Side-chain preferences of an antibody Fv against a Listeria LysM domain-containing protein

The target, taken from a LysM domain-containing protein of Listeria, had the sequence: MAEKAKKKEDEQVVAATEIKHIAKAGEKLSKIATDNNVTIGHLIALNELSTMVLEEGQVVYIQK

The starting binder was an antibody Fv with the sequence: VH: QVQLVQSGAEVKKPGSSVKVSCKASGGTFTDYSYHWVRQAPGQGLEWIGLIFPIYGITSYNQKFKGRATITADKSTSTAYMELSSLRSEDTAVYYCARRDLLSRTSFDYWGQGTLVTVSS VL: QIQLTQSPSSLSASVGDRVTITCSASSSVGNIYWYQQKPGKAPKAWIYNASNLASGVPSRFSGSGSGTDYTLTISSLQPEDFATYYCQQSNNNPSTFGGGTKVEIK

Folding the sequences together gives this model.
């Protein structure tokens, strides 16, 4: 069985860099996107959102 | 006046696929996420997945992963749901519904439903 | 993954009765949405964000609750309230619905 230990090590490093943001009252998804240099589409897909309006205290992943 | 109009009823054999359309009018198509929900005869409601037409982003109930494909055509304001490898338990009324991107409201408008019957 | 359990699954009540339907989530949800569905028709938005009536919904309907436990109440049941009522959460993927509560008039 050919294992790619180097690729596995790289994947583990990526998986360890989870980044979260806790939404403040009235905070817009667009502001979170801009502040973290990501797109709104990235946040929608990563967080599986069905609307762009956030609740206070909602966990919004920047990176998983 | 907001209206979601779905394609007509379909009778399908097991193992085949069905594609249901949902044409939206009376609003800005890209201001909403479009959801697909099914209801087997005499049963409750089951969410299949969604699309954000503005971004082309989809999300699925894991139960349907690999079988359901949701798409949208912005030029015709139409959402689609295709379900493959059909089984008798897929017999249901399939609804499209929309949700406002700029609010945390309910699914405010629903299509009339499309009966899909899977039988030999 | 959030299961919503509605209770009762059906009920029969007289015009004028107070009716209470419960929706219990397997874990805390931010908001619950309620839909009314009549036979042969698509569901209609009824109550959003646990307690806000959708446009055109009569004031005899109310919603309350937080965390895992939510209720829909009809203060004085009317003949046109015969329907099935569904709760929904849409905070976690997949969005899930309760099993429904069928309200029948005696």
């Amino acid at each position: 069985m050919a294992e790619k230990a180097k690729k596995k090590e790289d994947e583990q490093v990526v998986a360890a860099t989870e980044i979260k943001h806790i939404a403040k009252a009235g905070e817009k998804l667009s502001k979170i996107a801009t502040d973290n240099n990501v797109t709104i589409g990235h946040l929608i897909a990563l967080n599986e959102l069905s609307t762009m309006v956030l609740e206070e205290g909602q966990v919004v992943y920047i990176q998983k | 006046q907001v209206q979601l109009v779905q394609s007509g009823a379909e009778v399908k054999k097991p193992g085949s696929s069905v594609k249901v359309s949902c044409k939206a009018s009376g609003g800005t198509f890209t201001d909403y996420s479009y959801h697909w929900v099914r209801q087997a005869p005499g049963q409750g409601l089951e969410w299949i997945g969604l699309i954000f037409p503005i971004y082309g982003i989809t999300s699925y109930n894991q139960k349907f992963k690999g079988r359901a494909t949701i798409t949208a055509d912005k030029s015709t304001s139409t959402a689609y749901m295709e379900l493959s490898s059909l089984r008798s338990e897929d017999t249901a009324v399939y609804y499209c519904a929309r949700r406002d991107l700029l609010s945390r409201t309910s699914f405010d408008y629903w299509g009339q439903g499309t009966l899909v019957t899977v039988s030999s | 993954q959030i299961q919503l359990t509605q209770s009762p699954s059906s009920l029969s009540a007289s015009v004028g009765d107070r009716v209470t339907i419960t929706c219990s989530a397997s874990s805390s949800v931010g908001n619950i949405y309620w839909y009314q569905q009549k036979p042969g028709k698509a569901p209609k938005a009824w109550i959003y964000n646990a307690s806000n009536l959708a446009s055109g919904v009569p004031s005899r309907f109310s919603g309350s609750g937080s965390g895992t436990d939510y209720t829909l109440t009809i203060s004085s049941l009317q003949p046109e309230d015969f329907a099935t009522y569904y709760c929904q959460q849409s905070n976690n993927n997949p969005s899930t619905f309760g099993g429904g509560t069928k309200v029948e008039i005696k």

Numbering runs sequentially along each chain. Binder residues are marked heavy or light, and unmarked residues belong to the target. All structures and outcomes were computed, and none was tested by experiment.

The site ran from a helix (I40, G41, I44, A45) through a loop (E48 to E55) to a strand (G57 to V59). In the starting model, heavy F52, Y55 and I57 covered the helix, heavy CDR-H3 hydrogen-bonded along the loop, and light N31 and N93 met E55 and E48 respectively. Each trial edited the best design so far, called the parent sequence.

With heavy I57W, L101M and R104F and light N31Y, the predicted hold on the target loosened. The original residues had covered the helix, packed against M52 and bonded to E55. The variant could not be placed reliably, so crowding by the new aromatic rings was only a possible cause.

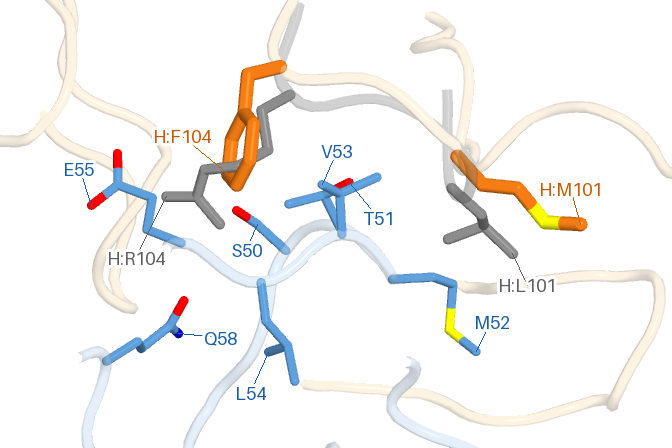
Heavy R104F and L101M are shown near M52, V53 and E55, with old side chains gray, new ones orange and target residues blue. Only one of the repeated predictions is pictured each time, with dashes for its possible hydrogen bonds; the description keeps to bonds found in a majority of the models.

After heavy L101H and light N93Y, the binder was expected to bind more loosely. The leucine had rested on M52 and the asparagine on E48. Polar histidine may suit a methionine surface poorly, but no dependable structure emerged to show this.

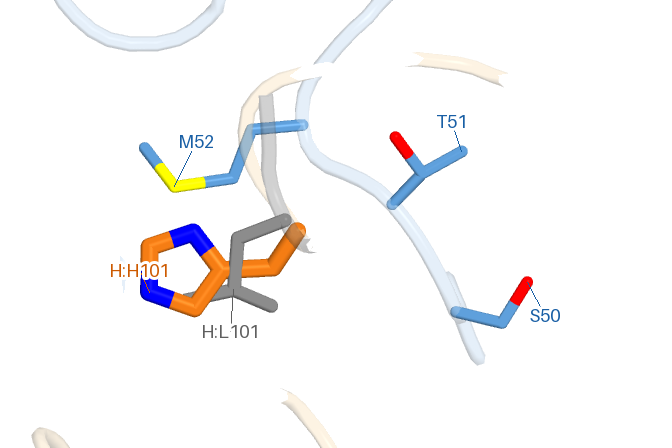
Heavy L101H is shown beside S50, T51 and M52.

When introduced together, heavy L50R and L101T impaired predicted binding. Leucines lying against S50 and M52 became charged and polar respectively, which plausibly cost nonpolar packing, although the new contacts remained uncertain.

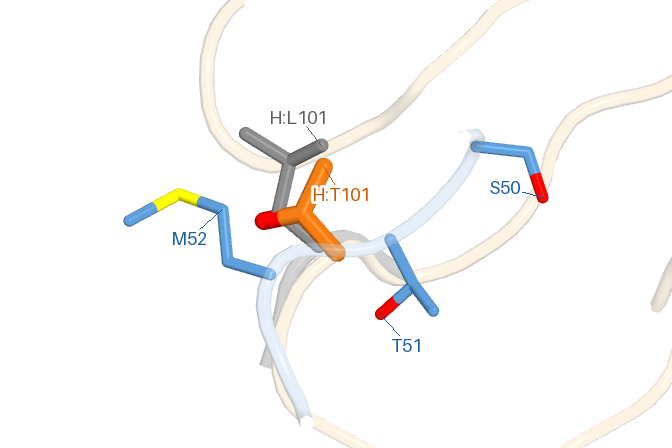
Heavy L101T is overlaid on the parent pose near S50, T51 and M52.

The mutant carrying heavy S59R and R99F looked like a step backward in the predictions. The serine had only grazed E48, whereas heavy R99 had hydrogen-bonded to S50 and packed against T51. A phenylalanine side chain cannot form that bond, but without a reliable complex neither edit could be blamed alone.

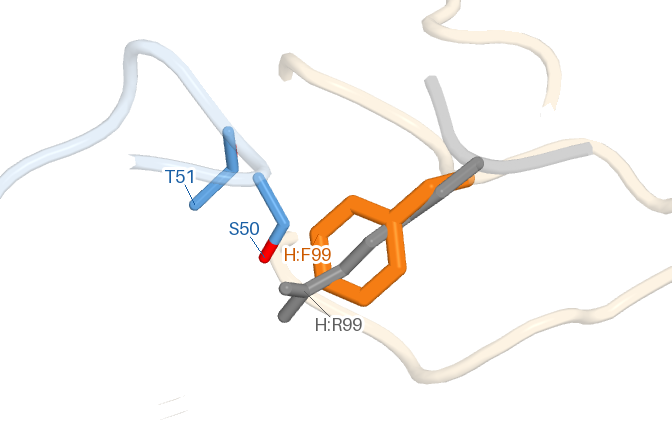
Heavy R99F is shown beside S50 and T51.

With heavy D100Q and light N93R, the modelled grip weakened. The aspartate had bonded to T51 through its backbone, which glutamine could also do, and arginine might have complemented E48. The old contacts therefore did not explain the loss, and the new ones were unresolved.

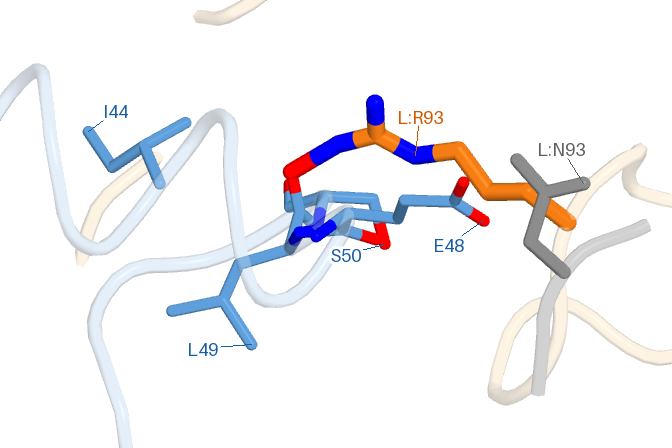
Light N93R is shown near I44, E48, L49 and S50.

After heavy L101V and S103E, the binder was predicted to bind much as before, and the parent sequence was retained. Both positions kept their backbone bonds to the loop and valine still met M52, although heavy D100 lost its bond to T51. Reliance on main-chain atoms probably explained the tolerance.

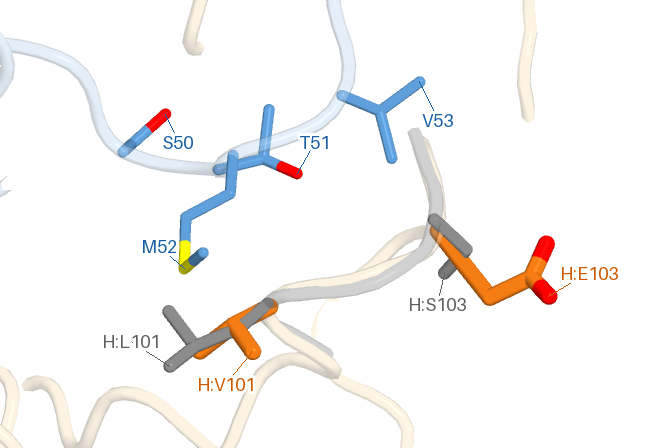
Heavy L101V and S103E are shown along S50 to V53.

Introducing heavy Y55T, S59N, R99T and R104L reduced computed binding. These edits removed an aromatic ring from the helix, a light touch on E48, and the arginines bonded to S50 and E55. No trustworthy arrangement was obtained, and their effects could not be separated.

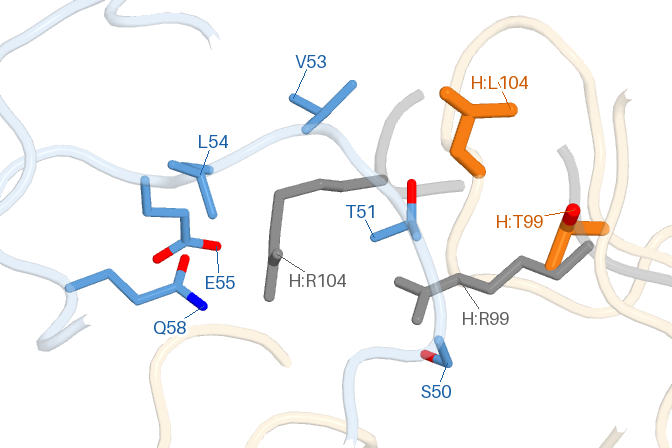
Heavy R104L and R99T are overlaid on the parent pose near S50, T51, V53 and E55.

The heavy F52K and I57F mutant looked like a large step backward in the model. The original pair had covered G41, I44, A45 and L49. A charge beside this nonpolar patch, or a bulkier group against the helix, could have been responsible, though the variant's placement was uncertain.

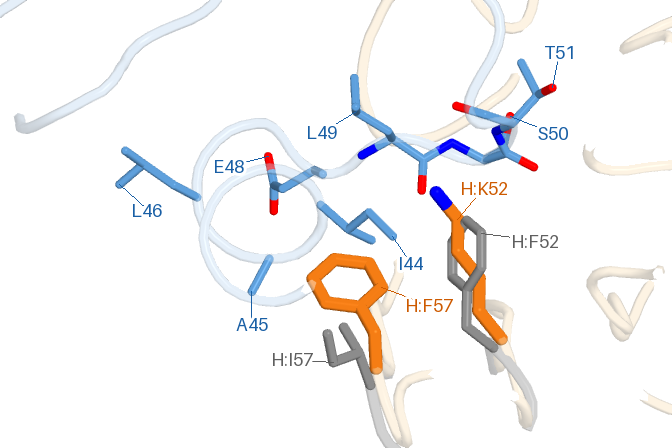
Heavy I57F and F52K are overlaid on the parent pose near I44, A45, L49 and S50.

With heavy R104L and light N91R, the predicted hold tightened greatly, and this variant became the parent sequence. Heavy L104 gave up the arginine's bond to the V53 backbone and its salt bridge to E55, yet still packed against both residues. Light R91, replacing a residue with no stable contact, took over the salt bridge and reached Q58, while heavy F52 gained contact with T51. Leucine may have suited the nonpolar V53 better than a flexible, charged side chain.

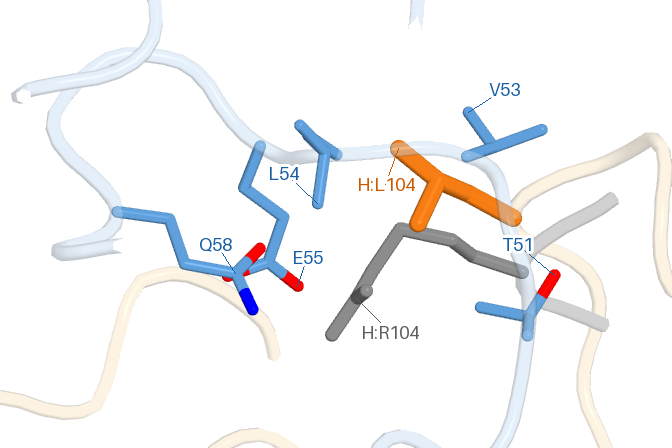
Heavy R104L is shown near T51, V53, L54 and E55.

After heavy F52M and light R91N, expected binding was about the same, and neither edit was kept. Methionine retained I44 and S50 but lost L49 and T51, and asparagine only brushed E55. The salt bridge thus seemed dispensable, pointing tentatively to heavy L104 as the source of the preceding gain.

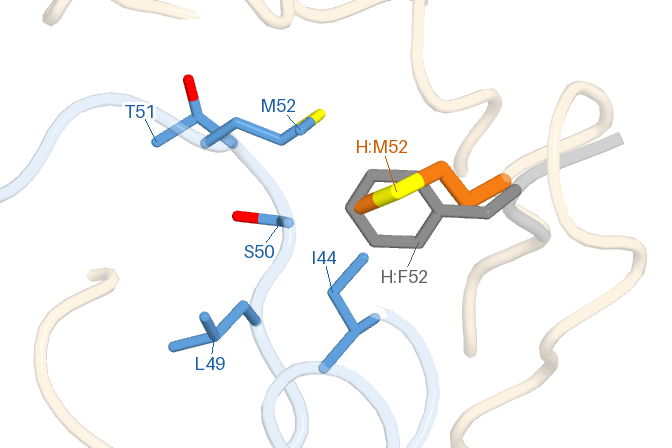
Heavy F52M is shown near I44, L49, S50 and T51.

When introduced into the parent sequence, heavy R99L, S103M and L104Y and light G30T impaired modelled binding. The heavy edits lost hydrogen bonds to S50 and T51 and packing against E55. Light T30 bonded to E55 and new backbone bonds appeared elsewhere, but these apparently did not compensate.

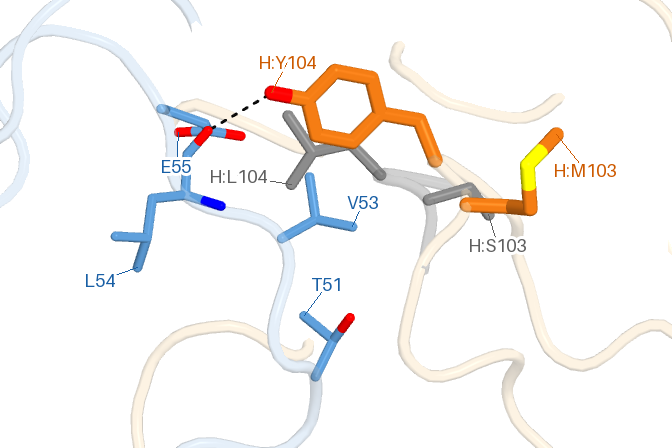
Heavy L104Y and S103M are shown near T51, V53, L54 and E55.

The light R91S and N93S mutant looked neutral in the predictions and was not carried forward. The salt bridge and Q58 contact disappeared, but the serines hydrogen-bonded to E55 and E48 respectively, and light Y33 also bonded to E55. Neutral donors seemed adequate partners for these glutamates.

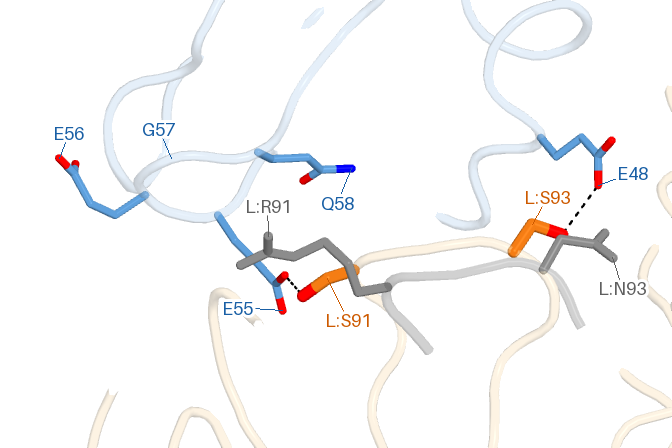
Light R91S and N93S are shown near E48, E55 and Q58.

With heavy S33Q and Y55L, the computed hold loosened sharply. The serine had bonded to the S50 backbone, and the tyrosine had covered I40 and I44. Glutamine may have been too long for the first role, or leucine too small for the second, but no credible complex was available to decide.

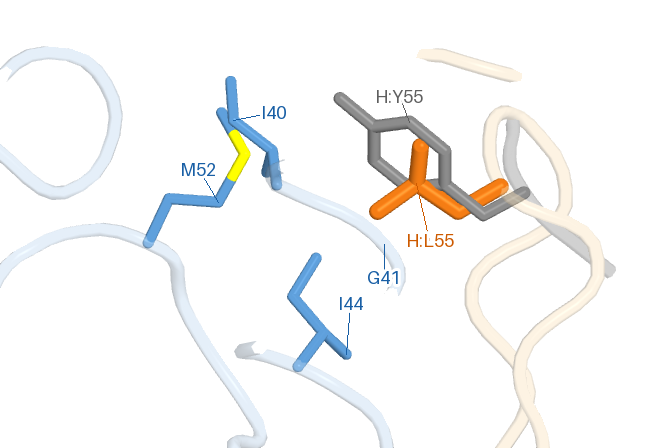
Heavy Y55L is overlaid on the parent pose near I40, G41 and I44.

After heavy L101I and light R91Y, the binder was predicted to bind more tightly, and both edits entered the parent sequence. Isoleucine kept the packing and backbone bond with M52 but lost the bond to T51. Tyrosine stayed against E55 and Q58, exchanging the salt bridge for a hydrogen bond to the G57 backbone, and the backbones of light G30 and N31 gained bonds to E55. A broad ring may have fitted the start of the strand better than arginine.

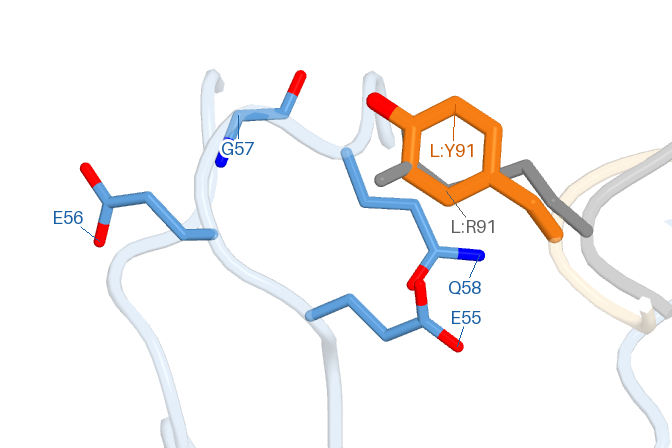
Light R91Y is shown beside E55 to Q58.

Introducing heavy S33T, F52V, I101L and L102Y improved predicted binding and gave a new parent sequence. Threonine kept the bond to the S50 backbone and added packing there, presumably through its methyl group. The restored leucine regained T51, and tyrosine lay against M52 where its predecessor had scarcely reached. Valine surrendered most of the phenylalanine's contacts, so a large ring there was evidently not essential, although no single edit could be credited.

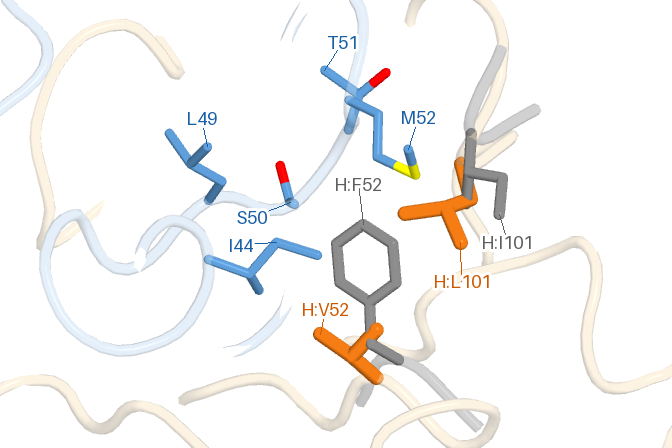
Heavy I101L and F52V are shown near I44 and L49 to M52.

The mutant with heavy I57L, R99K and L101V and light G30L looked like a major setback in the calculations. The heavy residues had engaged the helix and S50 to M52, while the glycine had only skimmed E55. No reliable structure resulted. Since heavy L101V had been tolerated earlier, suspicion fell more on the other edits.

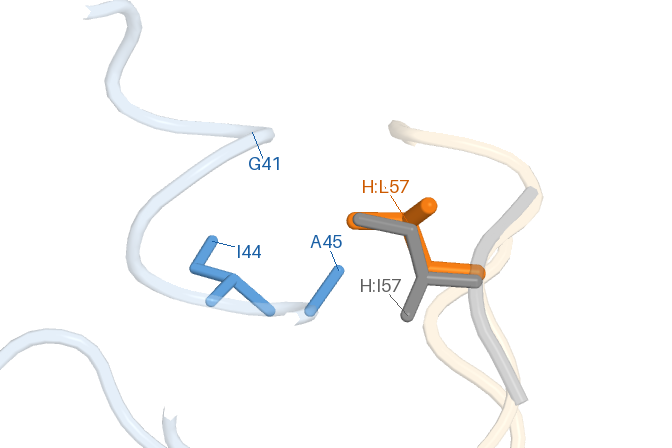
Heavy I57L is overlaid on the parent pose beside G41, I44 and A45.

With heavy I57M and S103T, the predicted hold weakened greatly. Threonine preserved the backbone bond to T51, whereas methionine left G41 and reached E48. Heavy L50 also lost S50, although heavy S59 gained a bond to E48. Compact, branched isoleucine may have fitted the shallow surface at G41 better, but the trial did not isolate that edit.

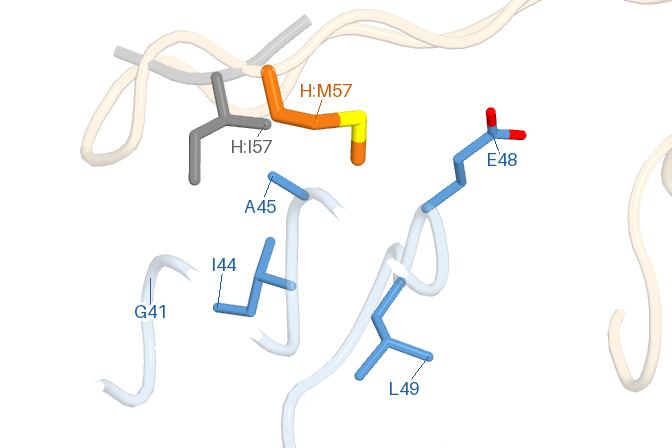
Heavy I57M is shown near G41, I44, A45 and E48.

After heavy L104V and light Y91W, the binder was expected to bind about as before, and the parent sequence stood. Valine added L54 to the contacts with V53 and E55, and tryptophan spread from Q58 onto E55 and G57. Heavy L101 and S103 lost their backbone bonds to T51, perhaps offsetting the extra packing.

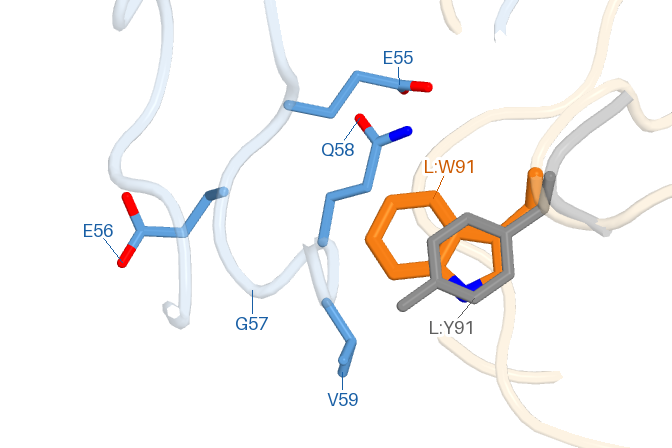
Light Y91W is shown beside E55 to V59.

The best design overall carried heavy S33T, F52V, L102Y and R104L and light N91Y. Its interface was modelled confidently, and it was predicted to bind far better than the start. Its sequence was: VH: QVQLVQSGAEVKKPGSSVKVSCKASGGTFTDYTYHWVRQAPGQGLEWIGLIVPIYGITSYNQKFKGRATITADKSTSTAYMELSSLRSEDTAVYYCARRDLYSLTSFDYWGQGTLVTVSS VL: QIQLTQSPSSLSASVGDRVTITCSASSSVGNIYWYQQKPGKAPKAWIYNASNLASGVPSRFSGSGSGTDYTLTISSLQPEDFATYYCQQSYNNPSTFGGGTKVEIK

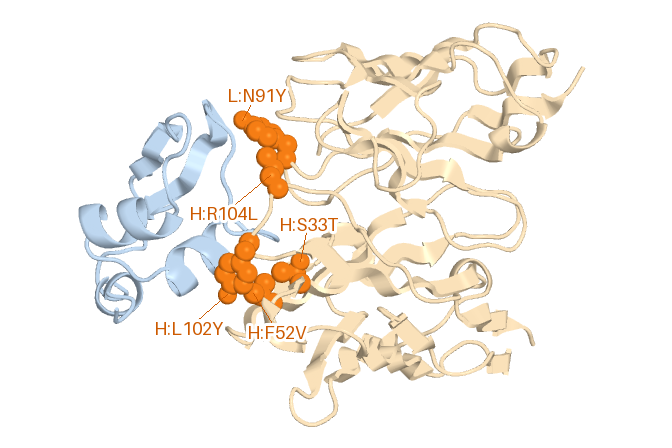
The final complex is shown with the target pale blue, the binder pale orange and the side chains that differ from the start as orange spheres.

Because edits always came in groups, preferences at single positions remained inferences. On the helix, the predictions favored aromatic heavy Y55 and branched heavy I57. Along S50 to M52, they favored a small hydroxyl side chain at heavy 33, arginine at heavy 99, a branched aliphatic residue at heavy 101 and possibly tyrosine at heavy 102, supported by backbone bonds from CDR-H3. Further along, they favored leucine or valine at heavy 104 against V53, an aromatic ring at light 91 against Q58, and a small neutral donor at light 93 beside E48. A salt bridge to E55 appeared unnecessary. The changes to avoid were replacements of heavy Y55, I57 or R99, polar residues at heavy 101 and bulky ones at light 93, all of which occurred only in variants predicted to bind less well.